# Designing an antibody Fv against ribosomal protein uL13

The target is large ribosomal subunit protein uL13 from Methanococcus maripaludis.

Target sequence: MVVVNAENAVVGRLASYVAKLALSGEEITVVNAEKAIMTGNKEYIFQKYVQLRTRKSISNPKKMGPKYPRRPDDIVRRVIRGMLPYKKPRGVEAFKKIKIEVGVPEGVSIDINLGSAPNTIKYVTVGELSQFLGAKF

Starting Fv, with the heavy chain (HC) and light chain (LC) each numbered sequentially: VH: QVQLQQSGAELVKPGASVKLSCKASGYTDTLYLMNWVRQRPEQGLEWIGWIMPINGETQYNEKFKGKATLTTDTSSSTAYMQLSRLTSEDSAVYFCARLDLPNMEDYWGQGTLVTVSA VL: DIVMTQSPATLSVTPGDRVSLSCRASQSIYELLHWYQQKSHESPRLLIKYATTLMSGIPSRFSGSGSGSDFTLSINSVEPEDVGVYYCQNITLLSMTFGAGTKLELK

Here is the predicted structure of the unmutated complex.
Amino acid sequence: MVVVNAENAVVGRLASYVAKLALSGEEITVVNAEKAIMTGNKEYIFQKYVQLRTRKSISNPKKMGPKYPRRPDDIVRRVIRGMLPYKKPRGVEAFKKIKIEVGVPEGVSIDINLGSAPNTIKYVTVGELSQFLGAKF
Amino acid sequence: QVQLQQSGAELVKPGASVKLSCKASGYTDTLYLMNWVRQRPEQGLEWIGWIMPINGETQYNEKFKGKATLTTDTSSSTAYMQLSRLTSEDSAVYFCARLDLPNMEDYWGQGTLVTVSA
Amino acid sequence: DIVMTQSPATLSVTPGDRVSLSCRASQSIYELLHWYQQKSHESPRLLIKYATTLMSGIPSRFSGSGSGSDFTLSINSVEPEDVGVYYCQNITLLSMTFGAGTKLELK
Repeated sequence: MVVVNAENAVVGRLASYVAKLALSGEEITVVNAEKAIMTGNKEYIFQKYVQLRTRKSISNPKKMGPKYPRRPDDIVRRVIRGMLPYKKPRGVEAFKKIKIEVGVPEGVSIDINLGSAPNTIKYVTVGELSQFLGAKF
Repeated sequence: QVQLQQSGAELVKPGASVKLSCKASGYTDTLYLMNWVRQRPEQGLEWIGWIMPINGETQYNEKFKGKATLTTDTSSSTAYMQLSRLTSEDSAVYFCARLDLPNMEDYWGQGTLVTVSA
Repeated sequence: DIVMTQSPATLSVTPGDRVSLSCRASQSIYELLHWYQQKSHESPRLLIKYATTLMSGIPSRFSGSGSGSDFTLSINSVEPEDVGVYYCQNITLLSMTFGAGTKLELK
């Protein structure tokens, strides 16, 4: 099992890395999901994620479709899912090998740090996005 | 330029219900929330809840669940708030406030005075 | 729900004074806070969005600071026209609650 620290890691790069490890057969736990970052304008990112939650059901246009997640761990999990062939057996099996945690669970040691110090770029953390969306974590 | 026009003052008896309206004019292509806010005489602002007109999703302050019901009619660009089982404590000015999500800036209606008197 | 606590309740000032108004959230809301001014018999006016961003048309004597759970609205040199009540608002989608307000008045 490989423990990956998401702190200061760009979510897209984090998700690509984790997806590749899972497809190779590794079991992965991602920690500090709320501290992962999304680069770009905060207001644009907020609008994007609200819009993802407004989609109608494909099978019944008069109903809401599946809701996009609000919690940091679920948001990161959804991005990773998009990096996998999750509709096929090998993608499903790889996805099952991935656990996402808010913070660092007791007794867990970090094996890999993917983050860097992004002091010169605009970004928002997954935690702030989650708080805006109304998650409790 | 978005302008919000709220319905006129209401004088009602205790136990009654009232339905307030907030009509938006101007361009409405923007993703937004319609907030409702109560201000009792000489008191602060109290958030009641919001409705997202595009899908009808609502969120309520726990204090107002069961008291307030938010709806919208997108064809007329009008948001509604029904207040039920009115008491003298519900006498207040009620504002609608549109929050535009692209820039997180808002526009406020002029307020509607509701007076509950025996 | 997230509780927003403002202090002081009333602030009596002389024109030219430098003042600070406090707002505290019951849990971290990062920078997800708006500041409003409400003058007598008027609708609230947005002064500062996202804790620190001054709205267009608002005098530069107003500024906002803080993040997490502690926030401050500052007026560098109060003018008579600044009389009114100031509110902070949590802008998280599930709990857009206001503080009780700080009344700014002239001595």

Every structure and binding effect described here is computed, and none is measured.

## The light-chain loops

What happens when LC leucine 32 goes to serine and LC threonine 92 to valine? LC Leu32, in CDR-L1, rests against the target's Phe46, Glu128, Gln131 and Phe132, and LC Thr92, in CDR-L3, shares the last two. This step is predicted to be very harmful, so the starting design remains the incumbent. No reliable pose emerges. Serine probably leaves the two aromatic rings poorly covered, though losing the threonine hydroxyl could also matter.

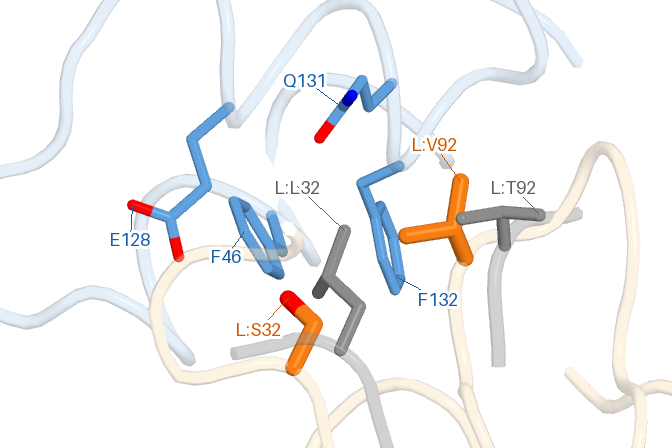
LC leucine 32 to serine and LC threonine 92 to valine, with old side chains gray, new ones orange, and the target's Phe46, Glu128, Gln131 and Phe132 blue. Throughout, dashed lines are the polar contacts of just the one model drawn; the description keeps to bonds found in a majority of the models.

How about LC leucine 32 to glycine with LC leucine 94 to phenylalanine? The first mutation removes the same side chain entirely, and the second replaces a CDR-L3 residue touching the target's Gly134. The modelled interaction gets much weaker, and the pair is dropped. With no dependable pose to inspect, lost packing at LC 32 is a plausible cause, but the new ring may contribute.

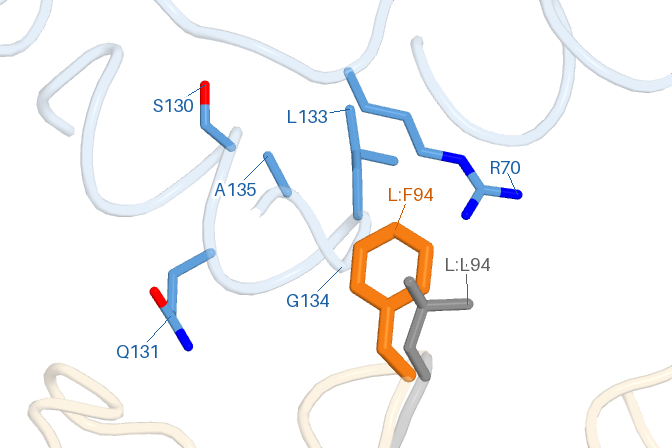
LC leucine 94 to phenylalanine, overlaid on the earlier pose near the target's Leu133, Gly134 and Ala135.

## The heavy-chain loops

What follows from HC leucine 31 to tyrosine with HC asparagine 55 to methionine? HC Leu31, in CDR-H1, lies on the target's Val50 and Gln51, while HC Asn55, in CDR-H2, grazes its Arg53, Thr54 and Met64. The variant is expected to be a far weaker binder and is discarded. Its placement is uncertain. Either larger side chain might crowd this surface.

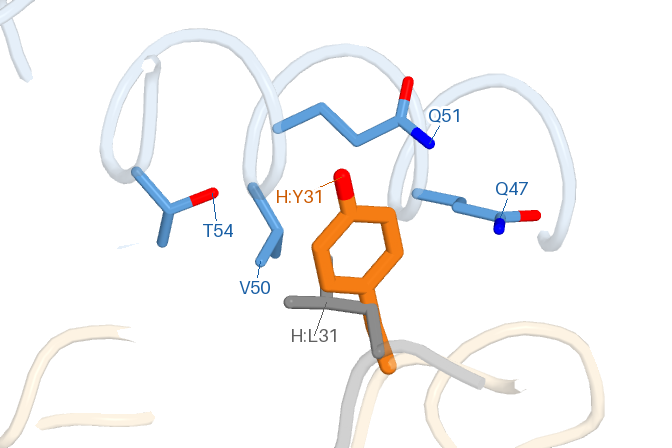
HC leucine 31 to tyrosine beside the target's Gln47, Val50, Gln51 and Thr54.

What if HC asparagine 55 goes to serine and HC asparagine 103 to aspartate? Both asparagines make only glancing contacts, the first as just described and the second, in CDR-H3, with the target's Glu43. The combination is predicted to be very harmful, and the incumbent stays. The complex cannot be modelled with confidence, but a new negative charge near that glutamate could be repulsive.

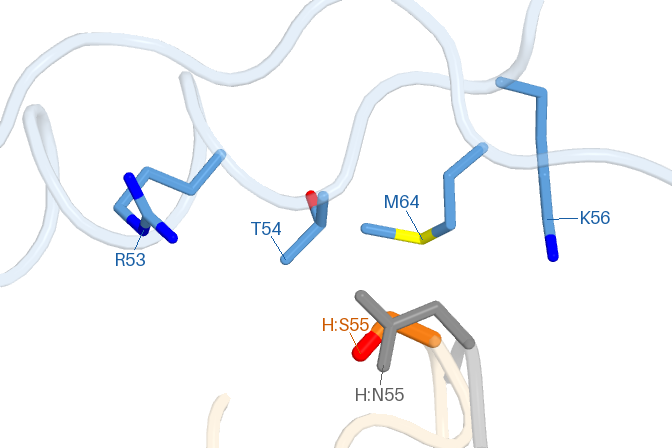
HC asparagine 55 to serine, overlaid on the earlier pose near the target's Arg53, Thr54 and Met64.

## The CDR3 loops and CDR-H2

What does LC threonine 92 to serine do alone? The threonine packs against the target's Gln131 and Phe132. The modelled interaction gets much stronger, making this the new incumbent. LC Ser92 forms a hydrogen bond to the backbone of the target's Gln131, while HC Ile54 slips off the target's Thr54. Removing the methyl group probably lets the hydroxyl settle into a better bonding position.

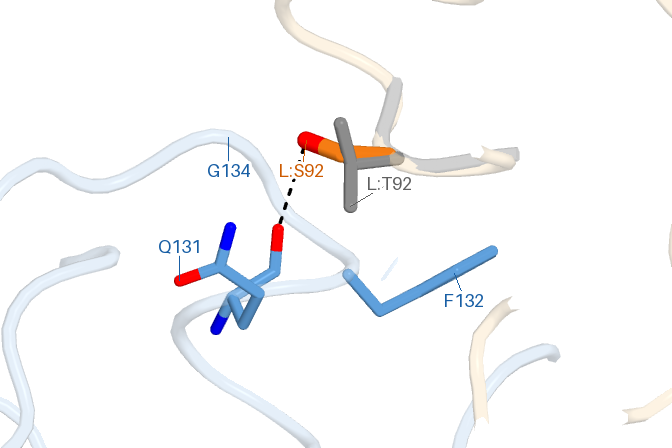
LC threonine 92 to serine beside the target's Gln131, Phe132 and Gly134.

How does HC asparagine 55 to serine fare alongside LC leucine 94 to arginine? In the incumbent, HC Asn55 brushes the target's Thr54, Lys56 and Met64, and LC Leu94 contacts its Gly134 and Lys136. The step is predicted to be helpful, and both mutations are kept. HC Ser55 nestles against Thr54 and Met64, perhaps because it is smaller. LC Arg94 retains the leucine's contacts and hydrogen-bonds to the Gly134 backbone, despite the nearby positive Lys136. LC Ile91 also reaches the target's Phe132. Either mutation could explain the gain, but serine's presence here points to HC Asp103 as the earlier problem.

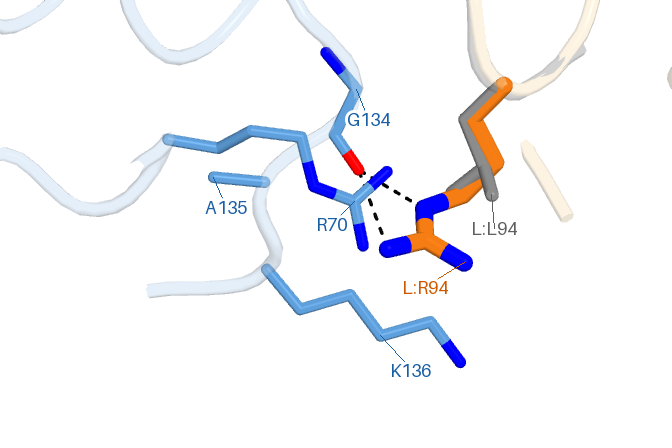
LC leucine 94 to arginine beside the target's Arg70, Gly134 and Lys136.

What comes of HC leucine 101 to phenylalanine with HC glutamate 105 to arginine? Both lie in CDR-H3, where the leucine touches the target's Val50 and the glutamate has no lasting contact. This design is expected to be a stronger binder and becomes the incumbent. HC Phe101 spans the target's Gln47, Val50 and Phe132, and HC Pro102 gains its Glu43 and Tyr44, though HC Leu31 loses its Gln51. The ring plausibly fills a largely nonpolar patch. HC Arg105 makes no steady contact, but an indirect contribution remains possible.

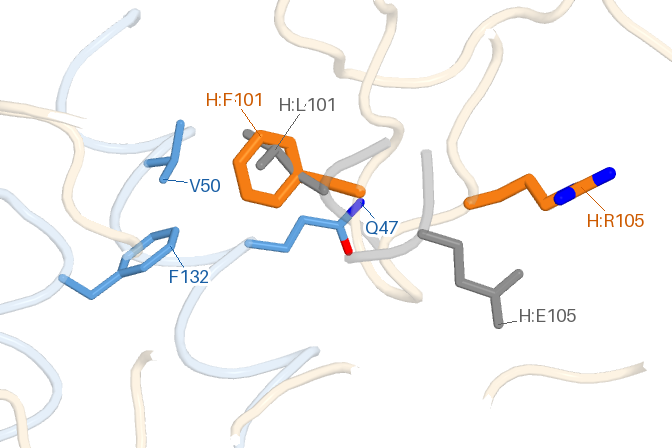
HC leucine 101 to phenylalanine and HC glutamate 105 to arginine, with the target's Gln47, Val50 and Phe132.

What is the effect of HC isoleucine 54 to arginine? This CDR-H2 residue is by now back against the target's Thr54. The mutation is predicted to be harmless but no improvement, so isoleucine stays. The arginine only skims the target's Gln51, Thr54 and Lys56, suggesting that close packing here adds little.

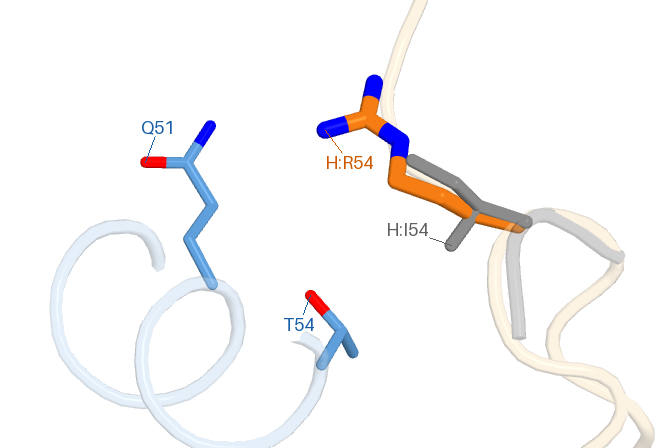
HC isoleucine 54 to arginine beside the target's Gln51 and Thr54.

What does reverting LC arginine 94 to leucine show? The arginine bonds to the backbone of the target's Gly134 and packs there and on Lys136, close to the positive charges of both Lys136 and Arg70. The modelled interaction is about unchanged, and the incumbent stands. Leucine keeps the packing without the bond or the repulsion, which may cancel, while LC Tyr50 loses the target's Lys42. This hints that HC Ser55 supplied the earlier shared gain.

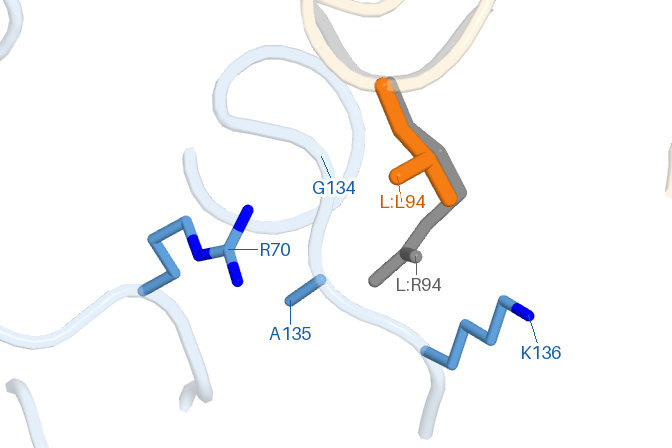
LC arginine 94 to leucine beside the target's Arg70, Gly134 and Lys136.

What about HC phenylalanine 101 to threonine with LC serine 92 to alanine? The ring covers the target's Gln47, Val50 and Phe132, and the serine bonds to its Gln131 backbone. The modelled interaction gets far weaker, and neither mutation is kept. HC Thr101 makes no stable contact, LC Ala92 touches Gln131 without a hydroxyl to bond with, and LC Ile91 leaves Phe132. Both substitutions probably cost something, in unknown proportions.

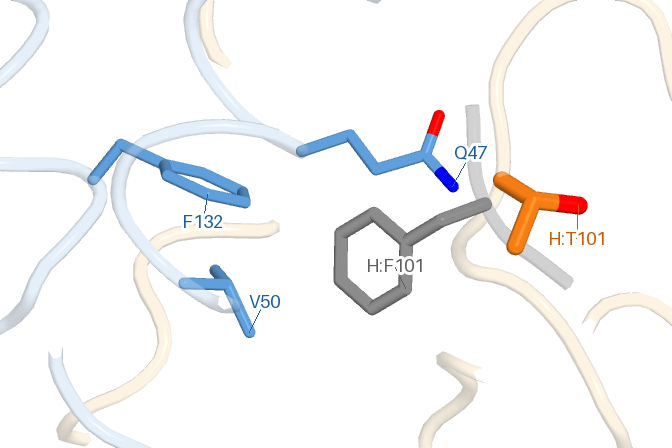
HC phenylalanine 101 to threonine beside the target's Gln47, Val50 and Phe132.

## The light chain around the target's Lys42 and Glu43

Where do LC leucine 32 to arginine and LC lysine 49 to valine lead? The leucine still lies on the target's Phe46, Glu128, Gln131 and Phe132, and the lysine, a framework residue, forms a salt bridge with its Glu43. A much weaker binder is expected, so the incumbent is retained. No trustworthy pose results. Arginine may suit the aromatic patch poorly despite the neighboring Glu128, and valine cannot form the salt bridge.

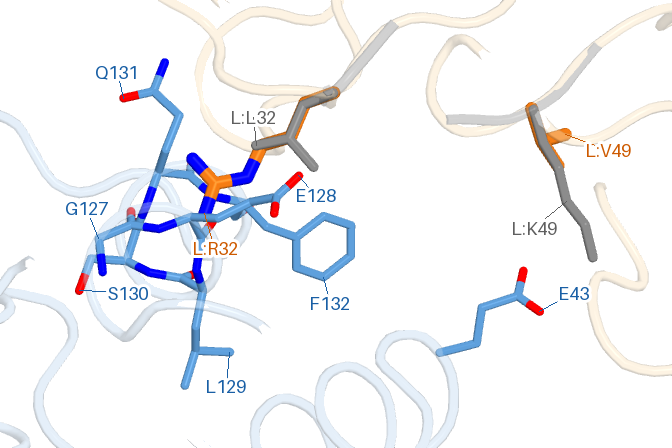
LC leucine 32 to arginine and LC lysine 49 to valine, overlaid on the earlier pose near the target's Glu43, Glu128 and Phe132.

How does LC tyrosine 50 to methionine compare? This CDR-L2 ring leans on the target's Lys42, Glu43 and Phe46. The change is predicted to be harmless, with no clear gain, and is not adopted. Methionine keeps only Phe46. HC Met52 and LC Lys49 lose some packing too, but HC Met104 picks up the target's Glu43 and Phe46, and HC Leu31 regains its Gln51, which may compensate.

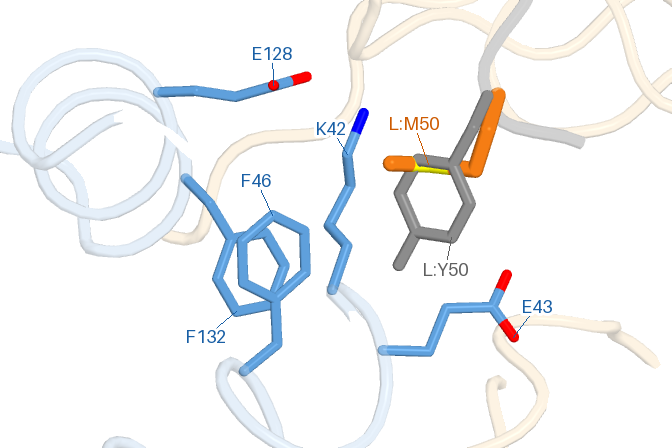
LC tyrosine 50 to methionine beside the target's Lys42, Glu43 and Phe46.

What happens with LC serine 28 to asparagine and LC glutamate 31 to lysine, both in CDR-L1? The serine hardly reaches the target's Gln131. The glutamate forms a salt bridge with the target's Lys42 and a backbone hydrogen bond to its similarly charged Glu128. The modelled interaction holds roughly level, leaving the incumbent in place. LC Asn28 stays marginal, and LC Lys31 keeps the backbone bond. Relief from repulsion by Glu128 may offset the lost salt bridge.

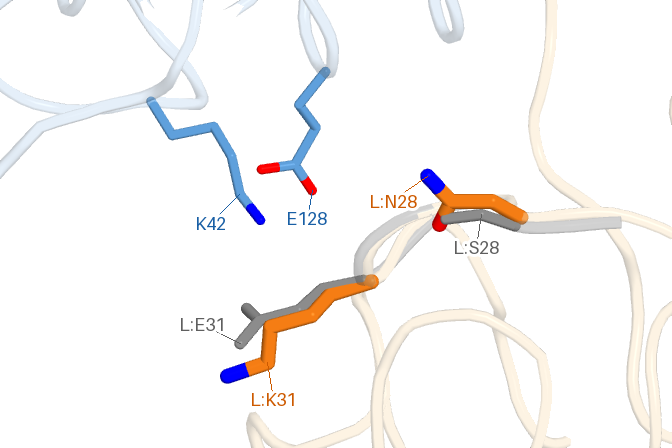
LC glutamate 31 to lysine and LC serine 28 to asparagine, with the target's Lys42 and Glu128.

## CDR-H1 and CDR-L3

What results from HC leucine 31 to serine with LC serine 92 to asparagine? The leucine contacts the target's Val50, and the serine bonds to its Gln131 backbone. The pair is predicted to be harmful and is set aside. LC Asn92 preserves the bond, and HC Glu57 gains a salt bridge with the target's Arg53, but HC Ser31 and HC Phe101 both miss Val50. Uncovering that valine is a likely cost, although the bulkier asparagine may share responsibility.

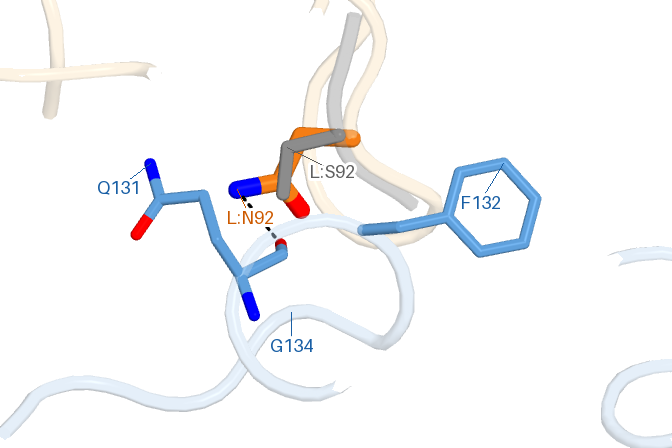
LC serine 92 to asparagine beside the target's Gln131, Phe132 and Gly134.

What does LC arginine 94 to threonine change? The arginine touches the target's Gly134 and Lys136 and bonds to the glycine's backbone. The variant is expected to bind about as well, so arginine remains. Threonine touches only Gly134, suggesting that the arginine's extra contacts bring little net benefit in these positively charged surroundings.

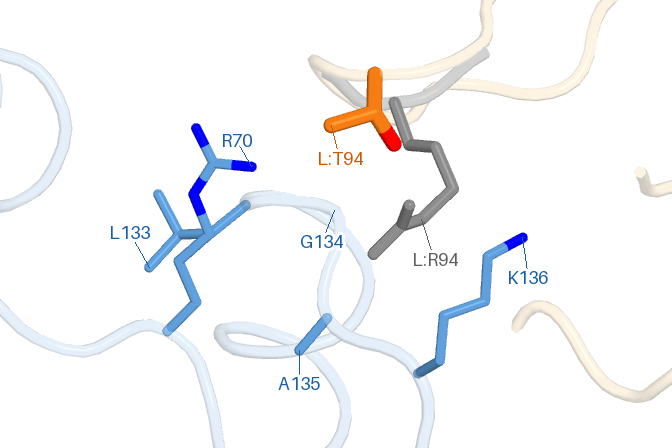
LC arginine 94 to threonine beside the target's Arg70, Gly134 and Lys136.

## The whole interface

The best design carries HC asparagine 55 to serine, HC leucine 101 to phenylalanine, HC glutamate 105 to arginine, LC threonine 92 to serine and LC leucine 94 to arginine. It is expected to be a far stronger binder than the start, and its interface is confidently modelled.

Its sequence: VH: QVQLQQSGAELVKPGASVKLSCKASGYTDTLYLMNWVRQRPEQGLEWIGWIMPISGETQYNEKFKGKATLTTDTSSSTAYMQLSRLTSEDSAVYFCARLDFPNMRDYWGQGTLVTVSA VL: DIVMTQSPATLSVTPGDRVSLSCRASQSIYELLHWYQQKSHESPRLLIKYATTLMSGIPSRFSGSGSGSDFTLSINSVEPEDVGVYYCQNISLRSMTFGAGTKLELK

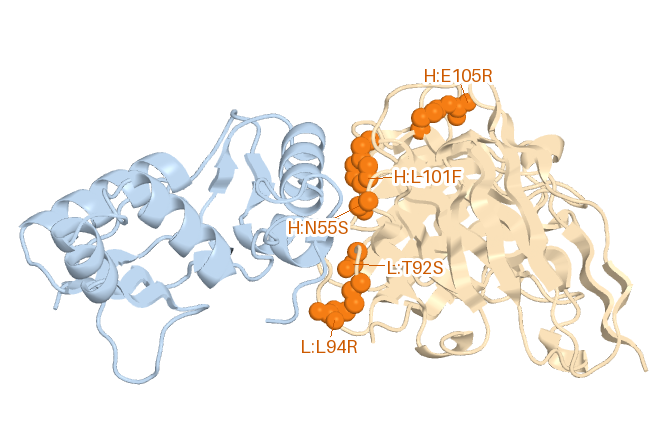
The final complex, with the target pale blue, the binder pale orange and side chains differing from the start as orange spheres.

The predictions favor nonpolar cover for the target's Phe46, Val50 and Phe132, supplied by leucines at LC 32 and HC 31 and phenylalanine at HC 101. They also favor small polar residues at LC 92, where serine bonds to the target's Gln131 backbone, and probably at HC 55. Only LC Ser92 shows its benefit in isolation. LC Leu93, never varied, adds a backbone hydrogen bond to the target's Phe132.

There is more freedom elsewhere: LC 94 accepts arginine, leucine or threonine, LC 50 methionine, HC 54 arginine, and LC 31 lysine, at least alongside LC Asn28.

On the evidence of paired mutations, the predictions argue against shrinking or charging LC Leu32, shrinking HC Phe101, removing the hydrogen bond at LC 92, and enlarging HC 31 and HC 55 together. Near the target's Glu43, they favor keeping LC Lys49 and avoiding a negative charge at HC 103.